Target, the BREX-3 system P-loop-containing protein BrxF from Desulfotomaculaceae: MSGNPIYNIKKELAHIGYRRHQLLIICGVEHAKIIQDITRELAIPCINLSLKLSEELLEVPVVQRGRKVNQLVDKIVSESTGEILCFEHIELLFHPQLQQDPMRILENISRNKIIVVSWSGRYANGRLTYAEPEHPEYRVYNELEASVITID

Starting design, a 73-residue minibinder: MVKLTKKEEEFAELFGEIFGEEWREKAIEAFQEYADNPKKAKAALLSLYFEAGKGQAIDEEEFMKLLEKALEE

In silico complex, binder last:
């Protein structure tokens, strides 16, 4: 798992297409830079999802945002060309007002397209976390179908 | 170099006080990048609010009110 992170990511991308959920989560030290490098090298479309959703949700009443987010994410994925799509920021999906499970959203869209996600949280001891326990956006995932690569 | 308005500078300072110095710089960059597009600036700052996290150190409604005042210039 140590060594060249670009090589490890490419290797996983070669395998992930056979999975029910073709989801690759990348986290760790300097993971954003590594994602920039590999998406540039492989010409993978990379979207700031939180920014794109924020643009669409500014005029949406809060009670409707959860449903709207699902529709917008589906549209973004369906309009993306190519085999792989990368989300470089997904923080908005964790906002409690949406009442959505970000992992379910990501798993659902990864059935028919390889989805690479920049994850700002941590992966340790088989647990993937986002934020801190005292935060309302805190999430813990213990049994993942997604592949996780941690950059160290 | 695109200059921020005084209100935008004050907002970026507040953003840094709430979320940390690196976020002040990110807020400045967002205001500069979208200087001619207040709607896009609002979206960019809202996205930074979510990215910074910190357990809703300021609630979104209050944050957006302050941001809208900063962009009224």
């Amino acid at each position: 798992m140590s060594g060249n992170p670009i090589y490890n990511i490419k290797k996983e991308l070669a395998h992930i297409g056979y999975r029910r959920h073709q989801l690759l989560i990348i986290c760790g030290v300097e993971h954003a830079k590594i994602i920039q490098d590999i998406t540039r090298e492989l010409a993978i479309p990379c979207i700031n999802l939180s920014l794109k959703l924020s643009e669409e949700l500014l005029e949406v009443p809060v009670v409707q945002r959860g449903r709207k987010v699902n529709q917008l994410v589906d549209k973004i994925v369906s309009e993306s060309t190519g085999e792989i799509l990368c989300f470089e920021h997904i923080e908005l999906l964790f906002h409690p007002q949406l009442q959505q499970d970000p992992m379910r959203i990501l798993e659902n869209i990864s059935r028919n397209k390889i989805i690479v996600v920049s994850w700002s949280g941590r992966y340790a001891n088989g647990r993937l976390t986002y934020a801190e326990p005292e935060h309302p956006e805190y999430r813990v995932y213990n049994e993942l179908e997604a592949s996780v690569i941690t950059i160290d | 170099m695109v200059k921020l308005t005084k209100k935008e500078e004050e907002f970026a300072e507040l953003f840094g006080e709430i979320f940390g110095e690196e976020w002040r710089e990110k807020a400045i960059e967002a205001f500069q990048e979208y200087a001619d597009n207040p709607k896009k600036a609002k979206a960019a700052l809202l996205s930074l609010y979510f990215e910074a996290g910190k357990g809703q150190a300021i609630d979104e409604e209050e944050f957006m009110k302050l941001l809208e005042k900063a962009l009224e210039e």

The site comprised target residues S50, L51, S54, E55, L58, V62, R65, E91, L92 and Q97 in helices, and H95, P136 and E137 in loops. The binder faced it with helix 3, helix 4 and the loop between them. All structures and binding outcomes described here were computed, not measured. Mutations always refer to the binder, and each mutant was built on and compared with the incumbent, the best design up to that point.

## Mutant 1

For the E60R variant, predicted binding deteriorated sharply. In binder helix 4, E60 had formed a salt bridge with target R65 and a hydrogen bond with target H95. With arginine, no reliable complex was modelled, plausibly because a second positive charge beside target R65 turned attraction into repulsion.

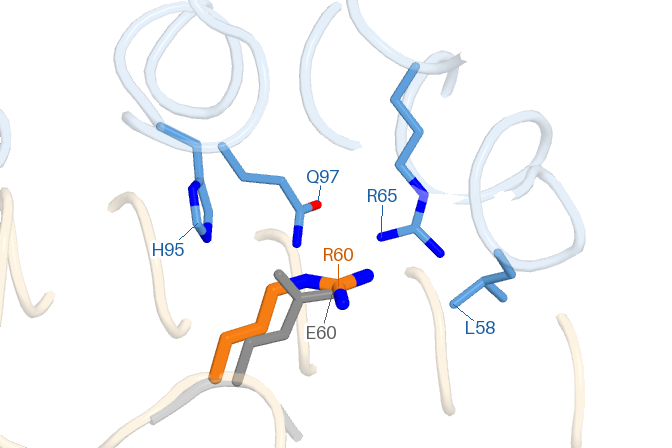
E60R with target L58, R65, H95 and Q97; close-ups show the old side chain in gray, the new in orange and target residues in blue. These views use one predicted model apiece and draw its polar contacts as dashes; the text goes by what most predictions agree on, which may be fewer bonds.

## Mutant 2

Under K40M, predicted affinity went up, and this mutant became the incumbent. K40, in binder helix 3, had formed a salt bridge with target E55, whereas methionine lay against the same residue. Binder F50 meanwhile lost contact with target E91. Exposed salt bridges often contribute little because water competes for both charges, so a long nonpolar side chain may have made better use of the position.

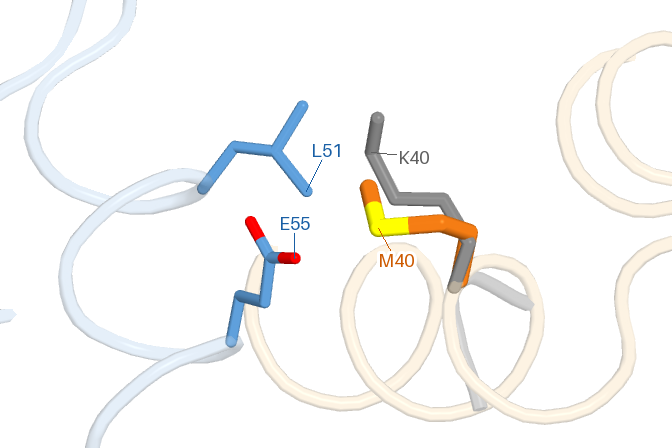
K40M with target L51 and E55.

## Mutant 3

Computed affinity after K54S+L71F was improved, and both mutations were carried forward. Binder loop residue 54 kept its backbone hydrogen bond to target E137, while residue 71 in helix 4 made no lasting target contact in either form. Elsewhere, binder M40 reached target L51, binder F50 regained target E91, and binder E60 exchanged a hydrogen bond to target Q97 for one to H95. A small resettling of the binder may explain the gain, which could not be assigned to either mutation.

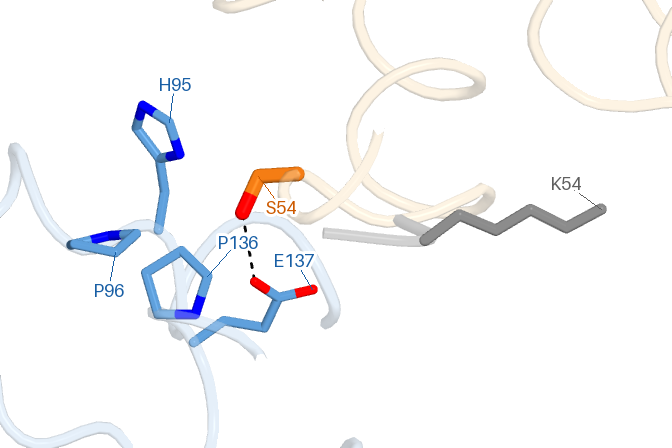
K54S, with the old binder superposed on the new pose, beside target H95, P96, P136 and E137.

## Mutant 4

With the binder modified by A43S, predicted affinity fell steeply. Alanine and serine both rested against target E55 from helix 3, so the contacts did not explain the loss. Possibly the hydroxyl was buried without a partner, or serine's lower helix propensity mattered.

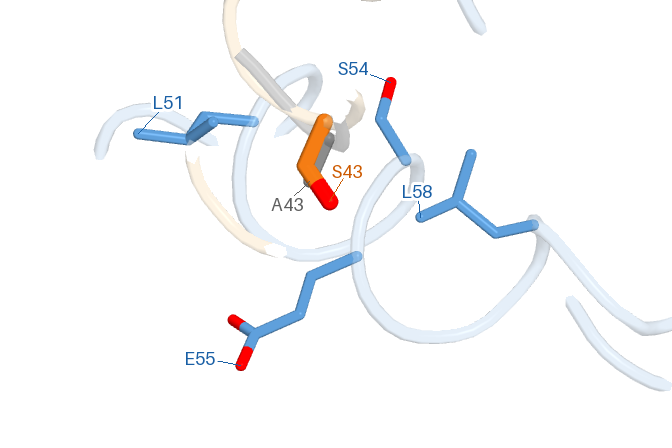
A43S with target L51, S54, E55 and L58.

## Mutant 5

For L46Y+F50P, modelled binding deteriorated greatly. In binder helix 3, L46 had touched target S54; tyrosine added target L58 and L92 and a hydrogen bond to R65. Binder F50 had covered target E91, L92 and H95, of which proline lost L92. Binder M64 gained target L58, but binder K39 lost it, and binder S47 lost both its packing and its hydrogen bond with target L51. Proline lacks the amide hydrogen that a helix uses and may have distorted this one, although the two mutations were not separated.

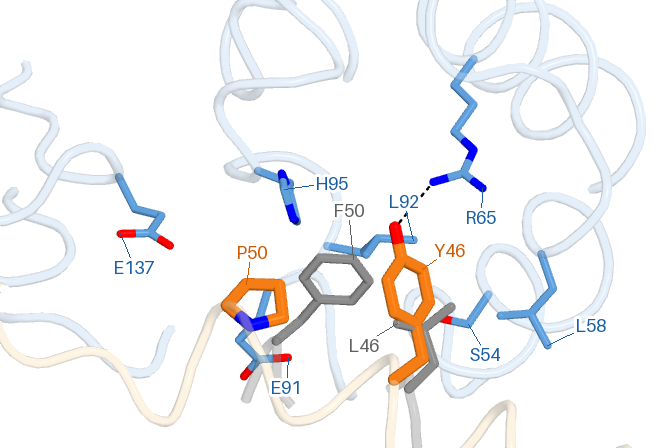
L46Y+F50P with target S54, L58, R65, E91, L92, H95 and E137.

## Mutant 6

Under G53R, predicted affinity went down markedly. G53, in the binder loop, had only grazed target E137. Despite that nearby negative charge, the arginine mutant could not be placed with confidence. The loop may have needed glycine's backbone freedom, or lacked room for a large side chain.

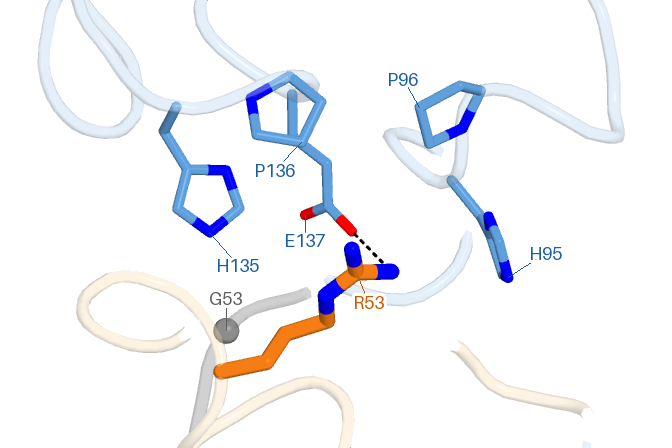
G53R with target H95, P96, H135, P136 and E137.

## Mutant 7

Predicted affinity after S47T was improved, giving a new incumbent. In binder helix 3, serine had touched target L51 and hydrogen-bonded to its backbone; threonine instead lay against target S50 and bonded to target S54. Binder S54 gained packing with target E137, and binder E60 and E61 with target V62. Binder K39 lost target L58, and binder F50 and E51 lost target E91. The added methyl group apparently shifted the fit across the interface.

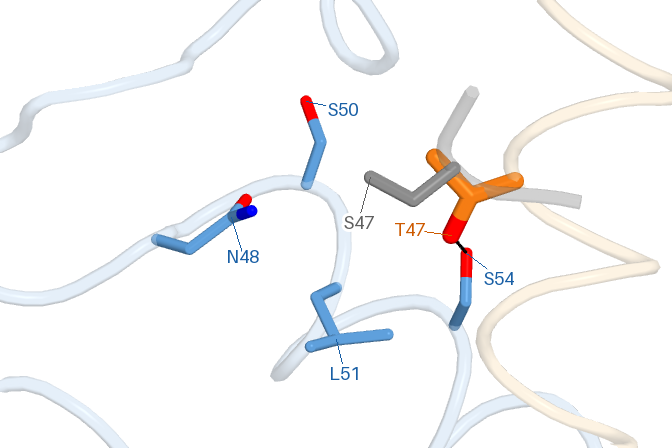
S47T with target N48, S50, L51 and S54.

## Mutant 8

When K42V was introduced, computed affinity fell sharply, and no dependable binding mode remained. K42, in binder helix 3, had leaned on target L58, presumably through its methylene chain. Valine is more hydrophobic, but it is shorter and less suited to a helix, and may not have reached.

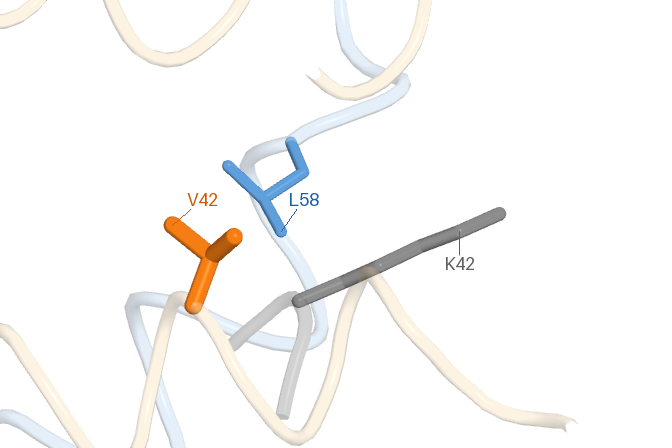
K42V with target L58.

## Mutant 9

For E60D, predicted binding persisted essentially unchanged, and the incumbent was kept. Binder E60 had touched target V62 and formed the salt bridge with R65. The shorter aspartate kept V62 and gave up the bridge, instead contacting and hydrogen-bonding to target H95 and Q97. Binder Y49 and E51 gained target H95 and E91, respectively, while binder S54 lost its packing with target E137. Gains and losses seemed to cancel.

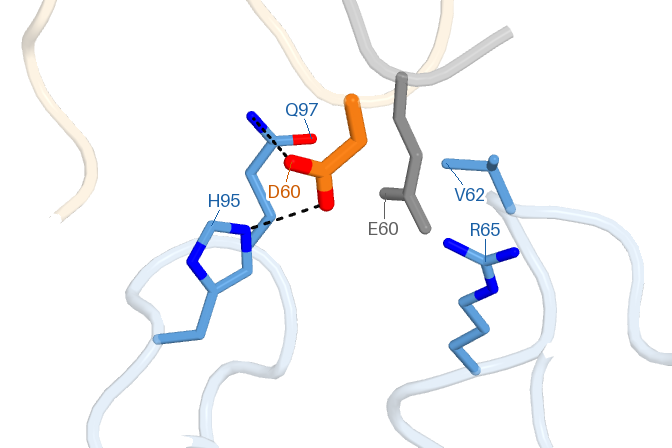
E60D with target V62, R65, H95 and Q97.

## Mutant 10

Under M40S, expected affinity went down substantially. Binder M40 had spanned target L51 and E55, which serine scarcely reached. Together with K40M, this suggested that the position rewarded both length and nonpolar character.

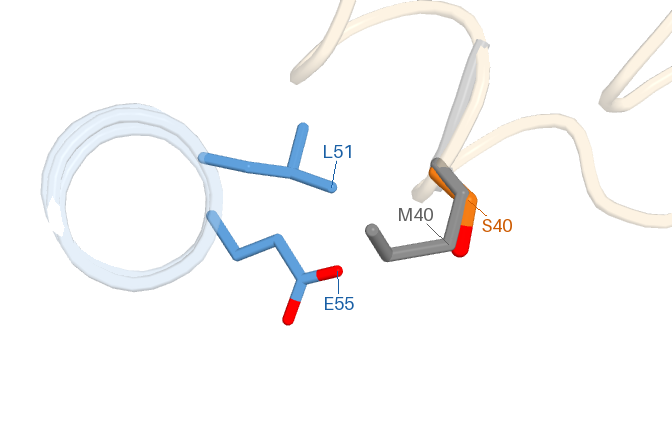
M40S with target L51 and E55.

## Mutant 11

Modelled affinity after L46M+F50T was greatly reduced, with no credible bound arrangement. Binder L46 had contacted target S54, and binder F50 had lain against target L57, L92 and H95. Threonine could hardly replace an aromatic ring on that largely nonpolar patch, but the pair alone did not show which mutation was responsible.

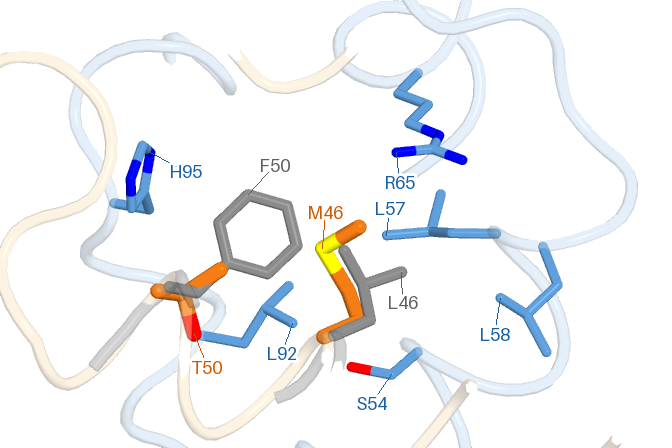
L46M+F50T, superposed on the earlier design's pose, with target S54, L57, L58, R65, L92 and H95.

## Mutant 12

With the binder modified by L46M alone, predicted affinity again fell steeply. Leucine had sat against target S54, whereas the methionine mutant had no trustworthy placement. L46M was thus sufficient for a loss like the preceding one, leaving the effect of F50T unknown. Leucine's branched shape may have mattered more than hydrophobicity alone.

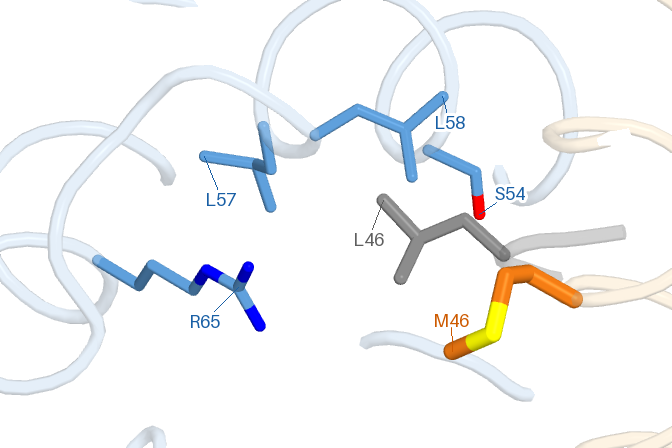
L46M with target S54, L57, L58 and R65.

## Mutant 13

For T47S+E60D, predicted binding improved, and this mutant became the incumbent. The restored binder S47 left target S50, recovered its contact with target L51 and the hydrogen bond to that backbone, and made a backbone hydrogen bond to target S54. Binder D60 again traded target R65 for H95 and Q97, with the same changes at binder Y49, E51 and S54 as in mutant 9. E60D had been neutral alongside T47, and serine had trailed threonine alongside E60, so the two positions appeared to be coupled.

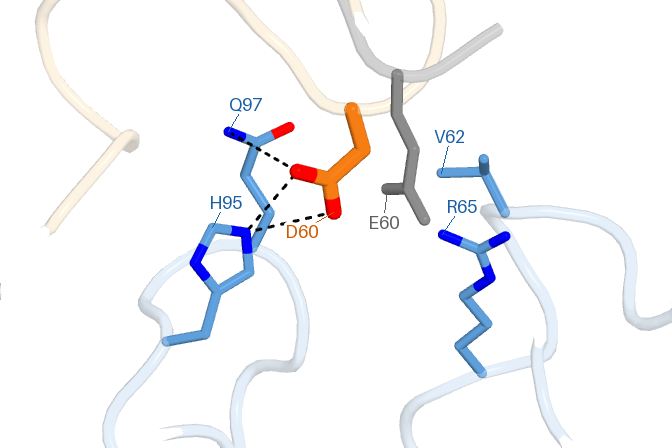
E60D with target V62, R65, H95 and Q97.

## Mutant 14

Under S47A+K65E, computed affinity held about steady, and neither mutation was kept. Alanine at binder position 47 touched target S50 and L51 but lacked serine's hydrogen bonds. Residue 65 in binder helix 4 had no persistent target contact before or after. Those hydrogen bonds therefore seemed dispensable, unless K65E offset their loss.

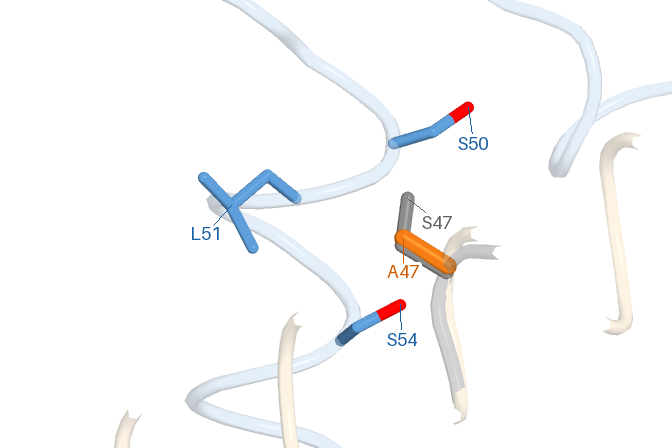
S47A with target S50, L51 and S54.

## Mutant 15

Predicted affinity after K42Y+Q56K was much reduced, and the complex could not be modelled reliably. Binder K42 had contacted target L58, and binder loop residue Q56 had rested on target P136. A bulky ring at the first position or a new charge at the second could have been responsible.

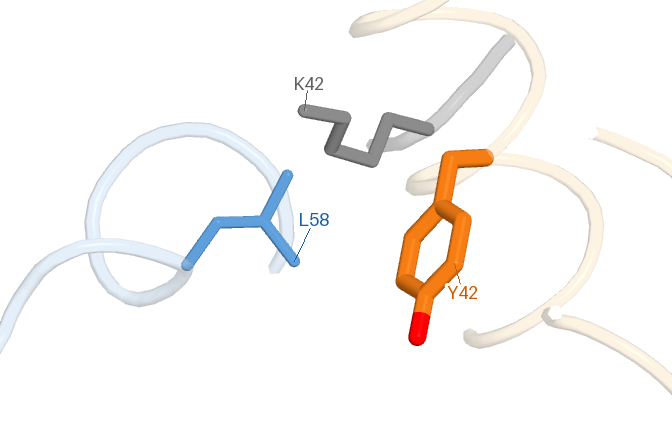
K42Y with target L58.

## Mutant 16

When K42Y+G55I was introduced, predicted affinity fell heavily, again without a convincing pose. Besides the contact between binder K42 and target L58, the pair affected binder G55, which had just brushed target P136. The shared K42Y was a plausible cause of both losses, but it was never tested alone, and isoleucine could also have strained the loop.

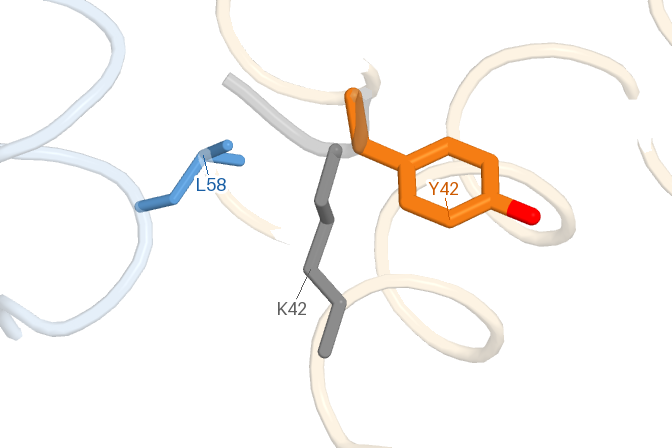
K42Y, from K42Y+G55I, with target L58.

## Mutant 17

For Y49D+M64Q, modelled binding deteriorated severely, leaving the binder's placement uncertain. Y49 in binder helix 3 had lain against target H95, and M64 in binder helix 4 against target R65. Both mutations replaced packing surface with more polar groups, and either may have disturbed the interface or the binder's own fold.

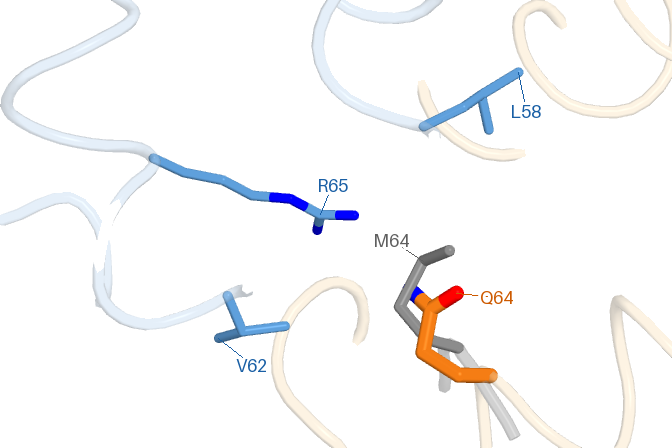
M64Q, superposed on the earlier design's pose, with target L58, V62 and R65.

## Mutant 18

Under Y49V+D60E, predicted affinity went far down, and no reliable complex emerged. Binder Y49 and D60 had both engaged target H95, with D60 also contacting target V62 and Q97. Because earlier incumbents had tolerated E60, loss of the aromatic ring was the likelier cause, though it was not isolated.

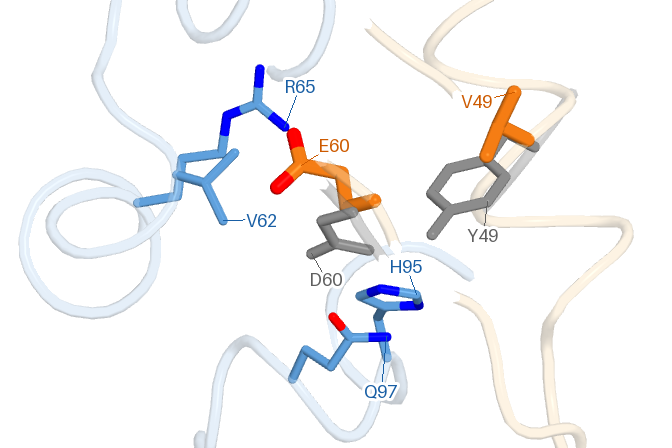
Y49V+D60E, superposed on the earlier design's pose, with target V62, R65, H95 and Q97.

## Mutant 19

Computed affinity after A43Q was strongly reduced. Binder A43 had sat against target E55, and the glutamine mutant found no well-defined pose. As both a small and a large polar residue had fared badly, this position probably favored a compact, nonpolar side chain.

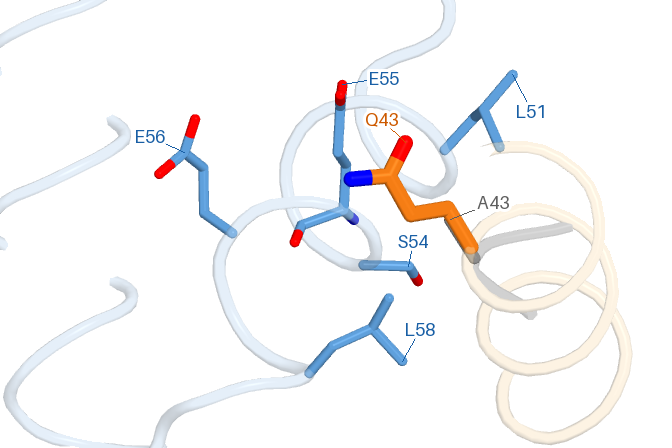
A43Q, superposed on the earlier design's pose, with target L51, S54, E55, E56 and L58.

## Final design

The best design overall was mutant 13: MVKLTKKEEEFAELFGEIFGEEWREKAIEAFQEYADNPKMAKAALLSLYFEAGSGQAIDDEEFMKLLEKAFEE

It differed from the start by K40M+K54S+E60D+L71F, position 47 having returned to serine. It was predicted to bind far better than the starting design, and its interface was modelled with confidence.

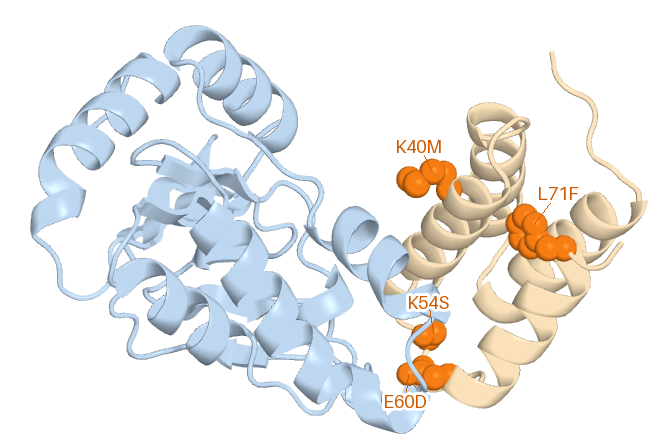
The final complex, with the target in pale blue, the binder in pale orange and side chains differing from the start as orange spheres.

## What the predictions favored

Against this target, the predictions favored a closely fitted binder helix 3. It carried a long nonpolar M40 over target L51 and E55, a small A43 against target E55, the long chain of K42 on target L58, and a branched L46 on target S54 and L58. Aromatic residues at binder positions 49 and 50 covered target H95, with F50 also reaching L92, although the evidence for keeping them came only from double mutants.

In binder helix 4, position 60 favored an acid, either glutamate facing target R65 or aspartate engaging target H95 and Q97. Binder position 47 accepted small residues, with threonine preferred alongside E60 and serine over threonine alongside D60. Binder Q56, E61 and M64 completed the interface at target P136, V62 and R65, respectively.

The predictions disfavored, in the binder, arginine at 60 or in place of loop G53, polar residues at 43, short side chains at 40 or 42, and even the conservative methionine at 46. Proline within helix 3 and tyrosine at 42 also appeared best avoided, though neither was tested alone.